User: The target is a DUF5663 domain-containing protein from Gordonia, possibly just one domain: MFELNDEFLGEVGLADLPEEGRLPFLQHVYATLEQRVGKVLSEGLTNEQLSQFEAFADRDSAKVDAWLAVWAPDYLDDPEFQRLQRDMGHVAGAVDLRAEYAAQLWMVVNRPNYRETVMQILAEVKSEIAANREAILRASR

The starting binder is a nanobody, numbered sequentially rather than by an antibody scheme: DVQLQASGGGSVQAGGSLRLSCVASQNNERFKVMGWYRQVPGSQRERVALIFRFFTFYAGSVEGRFTISRDNAKNSIYLQMNNLKPEDSAVYYCRASRKSSYWGQGTQVTVSS

Modelled complex:
């Protein structure tokens, strides 16, 4: 979707950031994005929705398949499932593939605006960095 | 097999702060869910804070006071706990999940009035 790299630093006016401070700063920016995106997107998630995602992460076959029976009964015909099958290859077990697909669909079902939210927050963070350029450069000493 | 080592617990007075740490023996980026749970004897373990992709969850009772964060360079997650209350007293467990759930050994938090 986007990369936090030297090009990003140039875009926000930090091309002069010392080399040794670049990676720590970019990691901080990533952590800030993760925190803000997560706060916006997690509001209103129920315990049931969280339990579903935990079951997918745990590869709980019964819960994965029960969820898919409701939300994607024809998932074998879904181009996104077929793409995932190709990307994960033959190394992935059948439950591993179904659980990963369920996790991706869960995001679409429960937060259909997640991509827009990420890009909006990224734009806000870029603006904040640019506005605080001098303070950031001073702190890097 | 994944090992999780939790630390940072202790005793504090109400209004105080603590920072819990959990170090994984494998790269944090491999996990689909990471987070903190807590348990008081005789009760079920409850979710406190989770990270999964760009989602962060906080239990209503800790919202605004606790902050979960991740440092992939150190294979760690943290729980910053501010404005602690006696009802936050519990054993805190970190969790990481990919294909299986892995749990830390727990770290005791005791908040006195």
């Amino acid at each position: 979707m986007f990369e936090l790299n030297d090009e990003f630093l140039g875009e926000v006016g930090l091309a002069d950031l010392p080399e040794e401070g670049r990676l720590p700063f970019l990691q901080h920016v990533y952590a800030t994005l993760e925190q803000r995106v997560g706060k916006v997107l997690s509001e209103g998630l129920t315990n049931e929705q969280l339990s579903q995602f935990e079951a997918f992460a745990d590869r709980d076959s019964a819960k994965v398949d029960a969820w898919l029976a409701v939300w994607a009964p024809d998932y074998l015909d879904d181009p996104e499932f077929q793409r995932l099958q190709r990307d994960m290859g033959h190394v992935a077990g059948a439950v591993d593939l179904r659980a990963e697909y369920a996790a991706q669909l869960w995001m679409v079902v429960n937060r259909p605006n997640y991509r827009e939210t990420v890009m909006q927050i990224l734009a806000e963070v870029k603006s904040e960095i640019a506005a605080n350029r001098e303070a950031i450069l001073r702190a890097s000493r | 097999d994944v090992q999780l080592q939790a630390s940072g617990g202790g005793s504090v007075q109400a209004g105080g702060s603590l920072r819990l740490s959990c170090v994984a023996s494998q790269n944090n980026e491999r996990f689909k869910v990471m987070g903190w749970y807590r348990q008081v004897p005789g009760s079920q373990r409850e979710r406190v804070a989770l990270i999964f992709r760009f989602f962060t969850f906080y239990a209503g009772s800790v919202e605004g006071r606790f902050t979960i964060s991740r440092d992939n360079a150190k294979n760690s997650i943290y729980l910053q706990m501010n404005n602690l209350k006696p009802e936050d007293s519990a054993v805190y467990y970190c969790r990481a999940s990919r294909k299986s759930s892995y749990w830390g050994q727990g770290t005791q938090v005791t908040v006195s009035s």

How does it sit?

Reply: All structures and binding effects here are computed, not measured. The nanobody lies against a largely helical surface. Its CDR2 phenylalanines cover hydrophobic target residues, including L41, L50, F53 and W106. Its R47 and R95 form salt bridges with target E54, and R95 also pairs with target D58.

User: Binder L50 grazes target L50 and E54, while binder F52 rests on target L50, F53 and W106. Both are in CDR2. Should I expect L50→T + F52→R to boost binding?

Reply: No, expect a steep decline. The mutant has no reliable modelled pose. A charge in that hydrophobic patch is plausibly costly, though the threonine could also contribute.

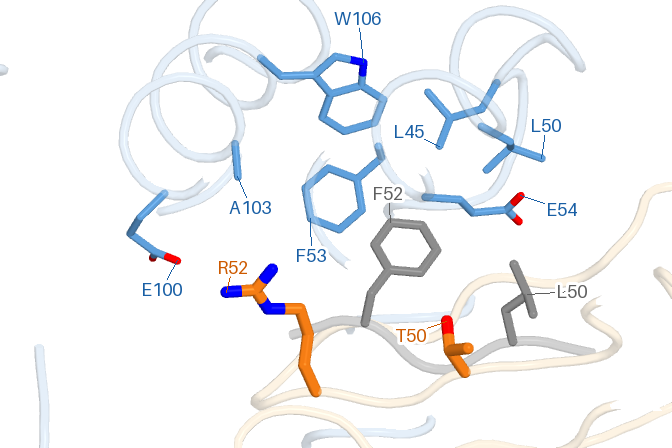
L50→T + F52→R near target L50, F53 and W106, with old side chains gray, new ones orange and target residues blue. Only one of the repeated predictions is pictured each time, with dashes for its possible hydrogen bonds; only those that persist from model to model count as bonds in the text.

User: S97 in CDR3 hydrogen-bonds to target D58. Is S97→I an improvement over the running best?

Reply: No, it's predicted to be on par, so the starting design stays. Isoleucine lies against target E54, A57 and D58, and added packing may offset the lost hydrogen bond.

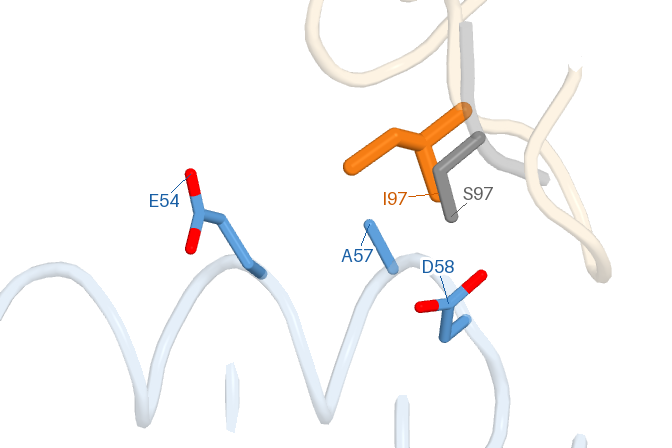
S97→I beside target E54, A57 and D58.

User: K32 in CDR1 touches target A57 and pairs with E100, but sits near the positive R59. How would binding shift with K32→L?

Reply: It would probably not shift, and the edit is left out. Leucine contacts target F53 and A57. Binder R98 takes over both the E100 salt bridge and the closeness to R59, so the charge balance may hardly change.

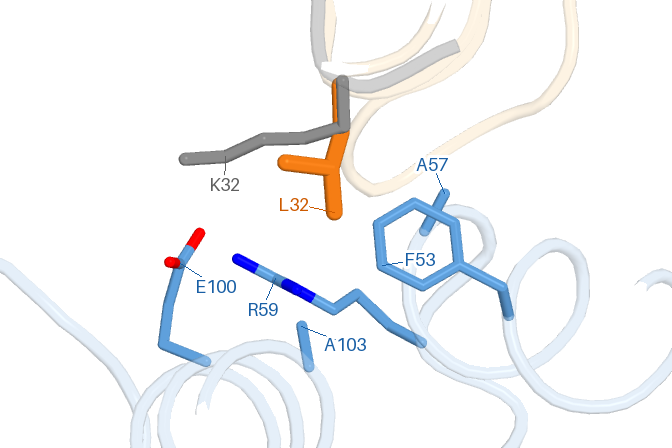
K32→L with target F53, A57, R59 and E100.

User: In CDR2, F54 touches target E34 and V37, with a backbone bond to G38. F55 contacts target L41, L45, W106, M107 and R111. True or false: F54→R + F55→W would boost affinity.

Reply: False; predicted affinity goes down, with no dependable pose to inspect. Arginine may dislike the nonpolar surroundings, or tryptophan may crowd a snug site. This mutant can't separate the two.

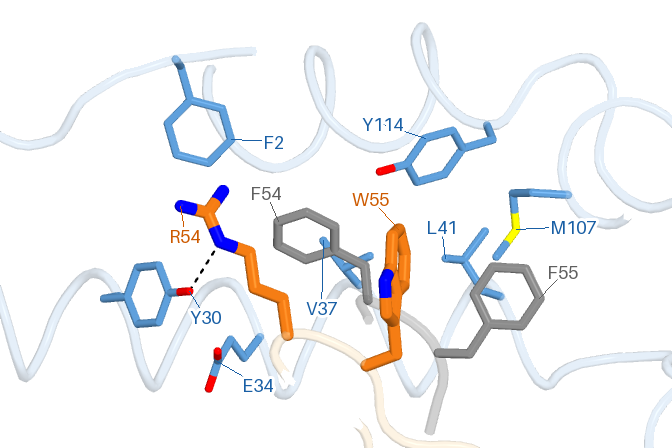
F54→R + F55→W near target E34, V37, L41 and M107.

User: Back to S97 and its hydrogen bond with target D58. Is binding impaired by S97→M?

Reply: Yes, it's predicted to be impaired, and the pose is uncertain. Since isoleucine is tolerated, losing the hydroxyl can't be the whole explanation. Methionine's longer chain may fit poorly.

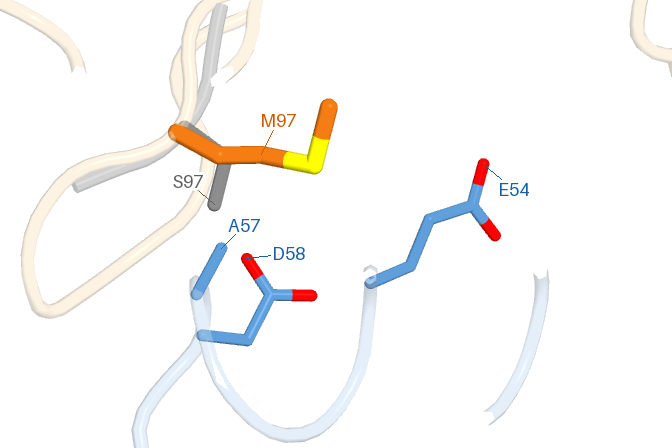
S97→M beside target E54, A57 and D58.

User: R95 in CDR3 forms salt bridges with target E54 and D58. Should I expect R95→H to boost binding?

Reply: No, expect a large decline, without a trustworthy pose. Histidine is shorter and mostly neutral, so it probably can't span the two acids as arginine does.

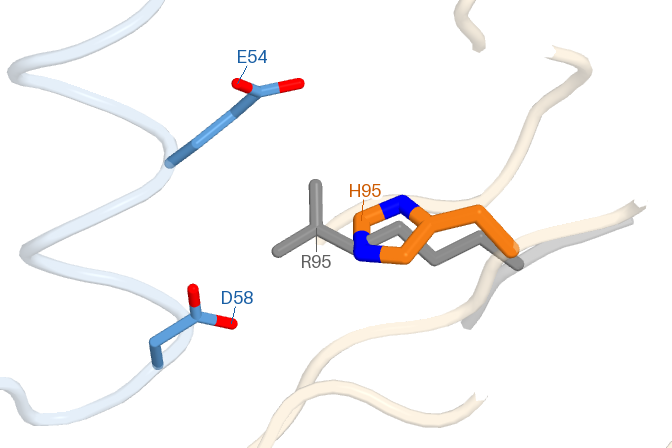
R95→H facing target E54 and D58.

User: T56 in CDR2 sits on target G38, and its backbone hydrogen-bonds to S42. Is T56→I an improvement over the running best?

Reply: Yes, a large predicted improvement, and this mutant becomes the running best. Isoleucine covers target E34, Q35 and G38, keeps the S42 bond and adds a backbone-to-backbone bond with G38. Glycine leaves an exposed patch of helix, which a larger nonpolar side chain probably fills better. Nearby, binder R53 gains a salt bridge with target E100, while binder F54 leaves target E34 and V37.

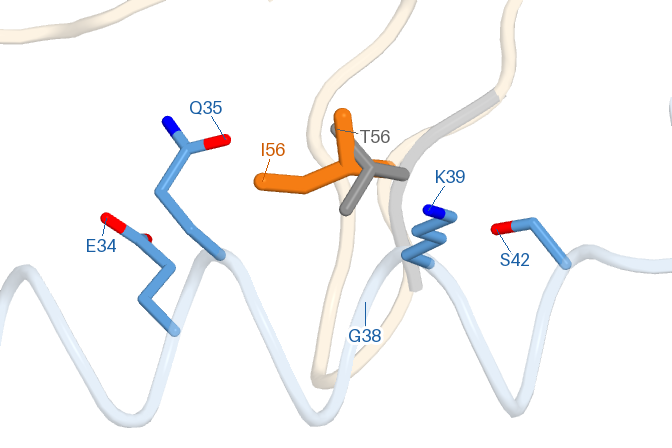
T56→I against target E34, Q35, G38 and S42.

User: With I56 in place, K32 still lies by target A57, R59 and E100. How would binding shift with K32→L now?

Reply: Again, it would probably not shift, so K32 stays. Leucine meets target F53 and A57, and binder R98 picks up target E100 as binder R53 lets go. The charged partners seem to trade places for no net gain.

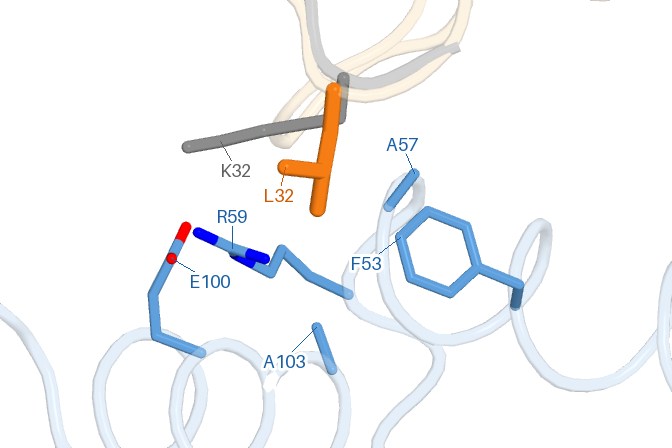
K32→L in the I56 design, with target F53, A57, R59 and E100.

User: Binder S97 now hydrogen-bonds to both target D58 and the backbone of A57. True or false: S97→M would boost affinity here.

Reply: False; predicted affinity drops sharply. Methionine touches target E54 and A57 but makes neither hydrogen bond. Binder K32 also loses target A57, and binder R53 loses target F53, suggesting that the long side chain disturbs how neighbouring loops sit.

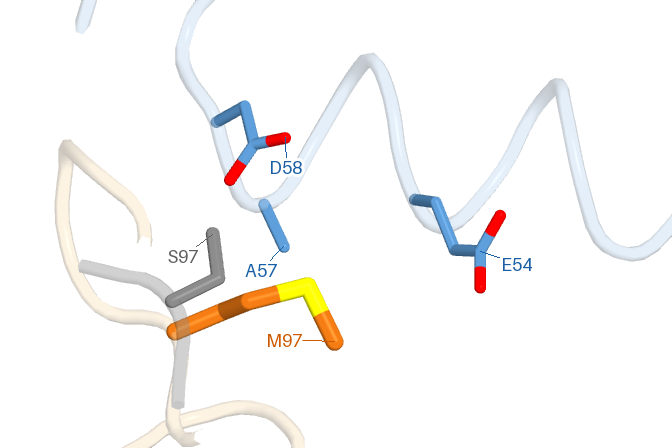
S97→M in the I56 design, beside target E54, A57 and D58.

User: I51 in CDR2 only brushes target E34, while binder R95 pairs with target E54 and D58. Is binding impaired by I51→Y + R95→D?

Reply: Yes, severely in the prediction, and no credible pose emerges. Aspartate would face two other acids, making repulsion a likely cause, although the tyrosine's share is unknown.

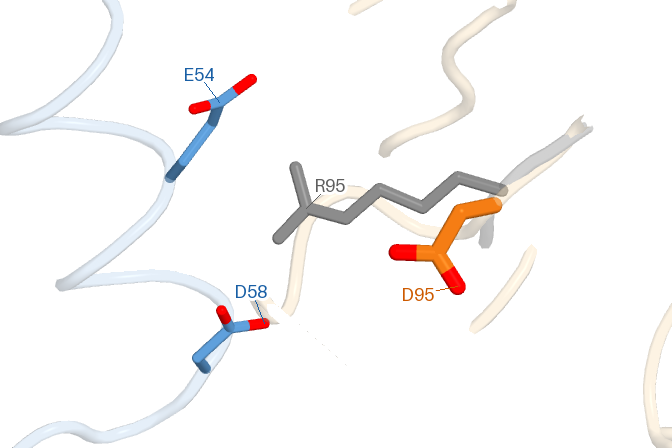
R95→D near target E54 and D58, with the mutant laid onto the earlier design's pose.

User: In the running best, binder F54 rests on target M107 and Y114. Should I expect F54→L to boost binding?

Reply: Yes, a boost is likely, and L54 is carried forward. Leucine keeps both contacts, adds target L41 and makes a backbone bond with G38. A smaller, branched side chain may settle between these helices more easily than a flat ring.

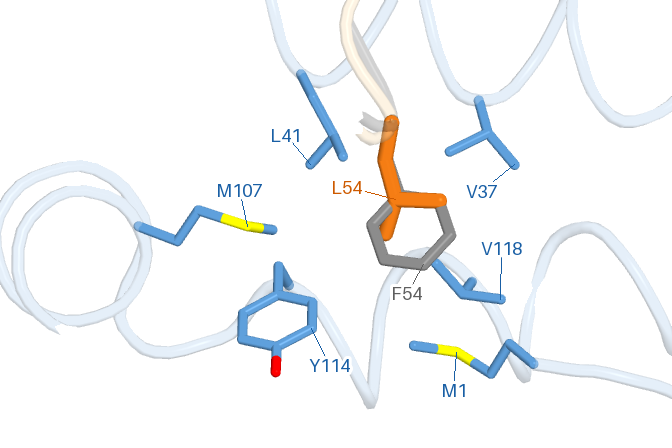
F54→L among target L41, M107 and Y114.

User: Binder I56 covers target E34, Q35 and G38, with backbone bonds to G38 and S42. Binder R95 still holds target E54 and D58. Is I56→D + R95→K an improvement over the running best?

Reply: No, it's a big predicted step backward, with no reliable pose. Aspartate would replace nonpolar packing with a negative charge near target E34. Lysine stays positive but lacks arginine's broad hydrogen-bonding head. Either edit could be responsible.

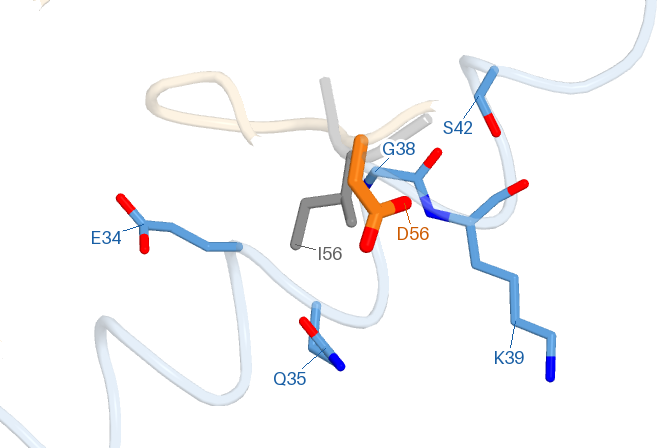
I56→D beside target E34, Q35, G38 and S42.

User: V33 in CDR1 touches target F53 and A57, and S100 in CDR3 barely reaches target D58. How would binding shift with V33→L + S100→G?

Reply: It would probably strengthen, and both edits join the running best. L33 lies against target E54, and G100 makes a backbone-to-backbone bond with target D58, while binder K99 loses its bond to target A57. Glycine's flexibility may let the loop reseat, but neither edit can be credited alone.

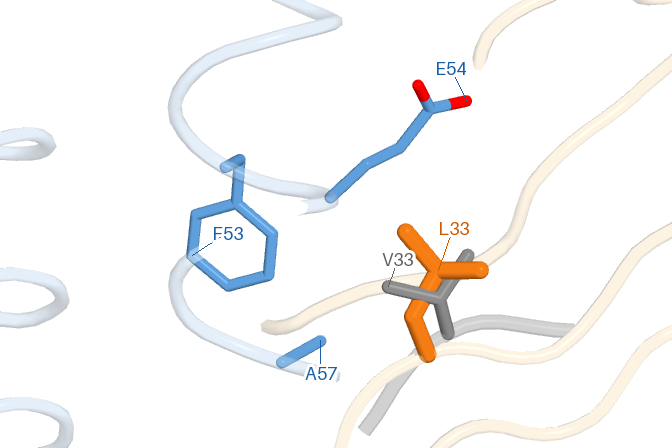
V33→L near target F53, E54 and A57.

User: Binder F52 still sits on target L50, F53 and W106. True or false: F52→M would boost affinity.

Reply: False; predicted affinity goes down, so F52 stays. Methionine keeps target L50 and F53 but loses W106. The patch seems to need the ring's breadth as well as its hydrophobicity.

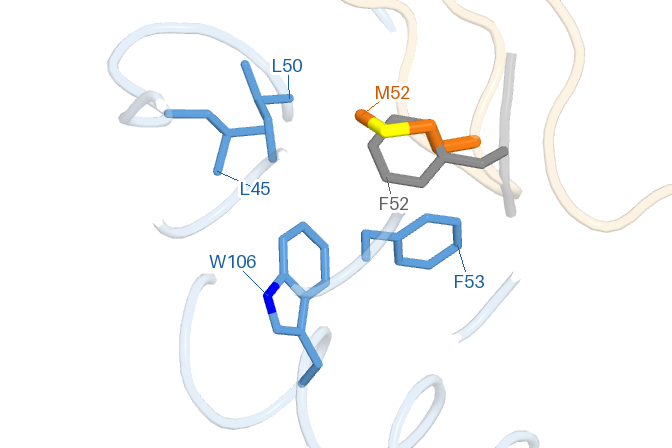
F52→M with target L50, F53 and W106.

User: In CDR2, F55 contacts target L41, S42, L45, W106, M107 and R111. F57 touches target L50 and has a backbone bond to S42. Is binding impaired by F55→Y + F57→M?

Reply: Yes, it's predicted to be impaired. Y55 gains hydrogen bonds to target R111 and the E43 backbone but loses S42, W106 and M107. M57 keeps target L50 without the S42 bond, and binder L54 slips off target L41, M107 and Y114. The new polar bonds apparently don't repay the lost packing, though the two edits aren't separated.

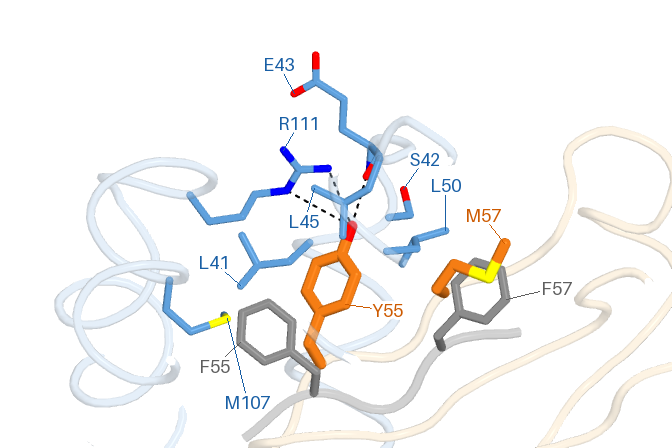
F55→Y + F57→M near target L41, S42, E43, L50 and R111.

User: Which design comes out best overall?

Reply: The one carrying V33→L + F54→L + T56→I + S100→G. It is predicted to bind far better than the start, with a confidently modelled interface: DVQLQASGGGSVQAGGSLRLSCVASQNNERFKLMGWYRQVPGSQRERVALIFRLFIFYAGSVEGRFTISRDNAKNSIYLQMNNLKPEDSAVYYCRASRKGSYWGQGTQVTVSS

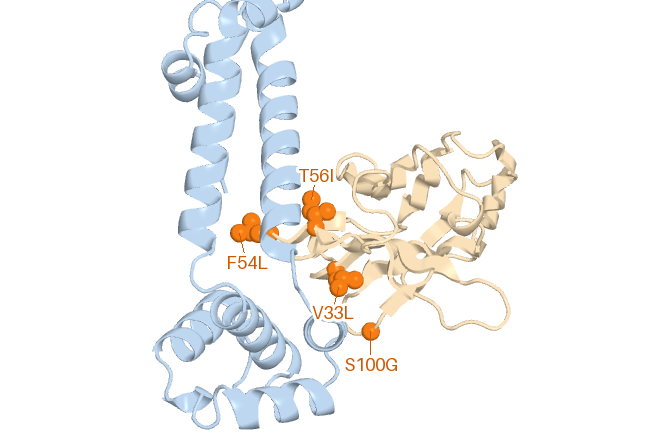
The whole final complex, with the target pale blue, the binder pale orange and side chains that differ from the start as orange spheres.

User: So what does this target want from a binder?

Reply: The predictions favor a close-fitting hydrophobic CDR2. That means isoleucine at 56 over target G38, leucine at 54 among target L41, M107 and Y114, and phenylalanine at 52 on target L50, F53 and W106. They also support keeping F55 and F57, though those are only changed in pairs, and preserving the backbone bonds to target G38 and S42.

At target E54 and D58, they favor arginine at binder 95, with framework R47 and Y37 also holding E54. Binder L33 and G100 help as a pair. Position 32 accepts lysine or leucine, and 97 accepts serine or, in the starting design, isoleucine.

They disfavor methionine at 52 or 97 and every mutant that replaces R95. Mutants putting a charge at 52, 54 or 56 also fare poorly, although each carries another edit.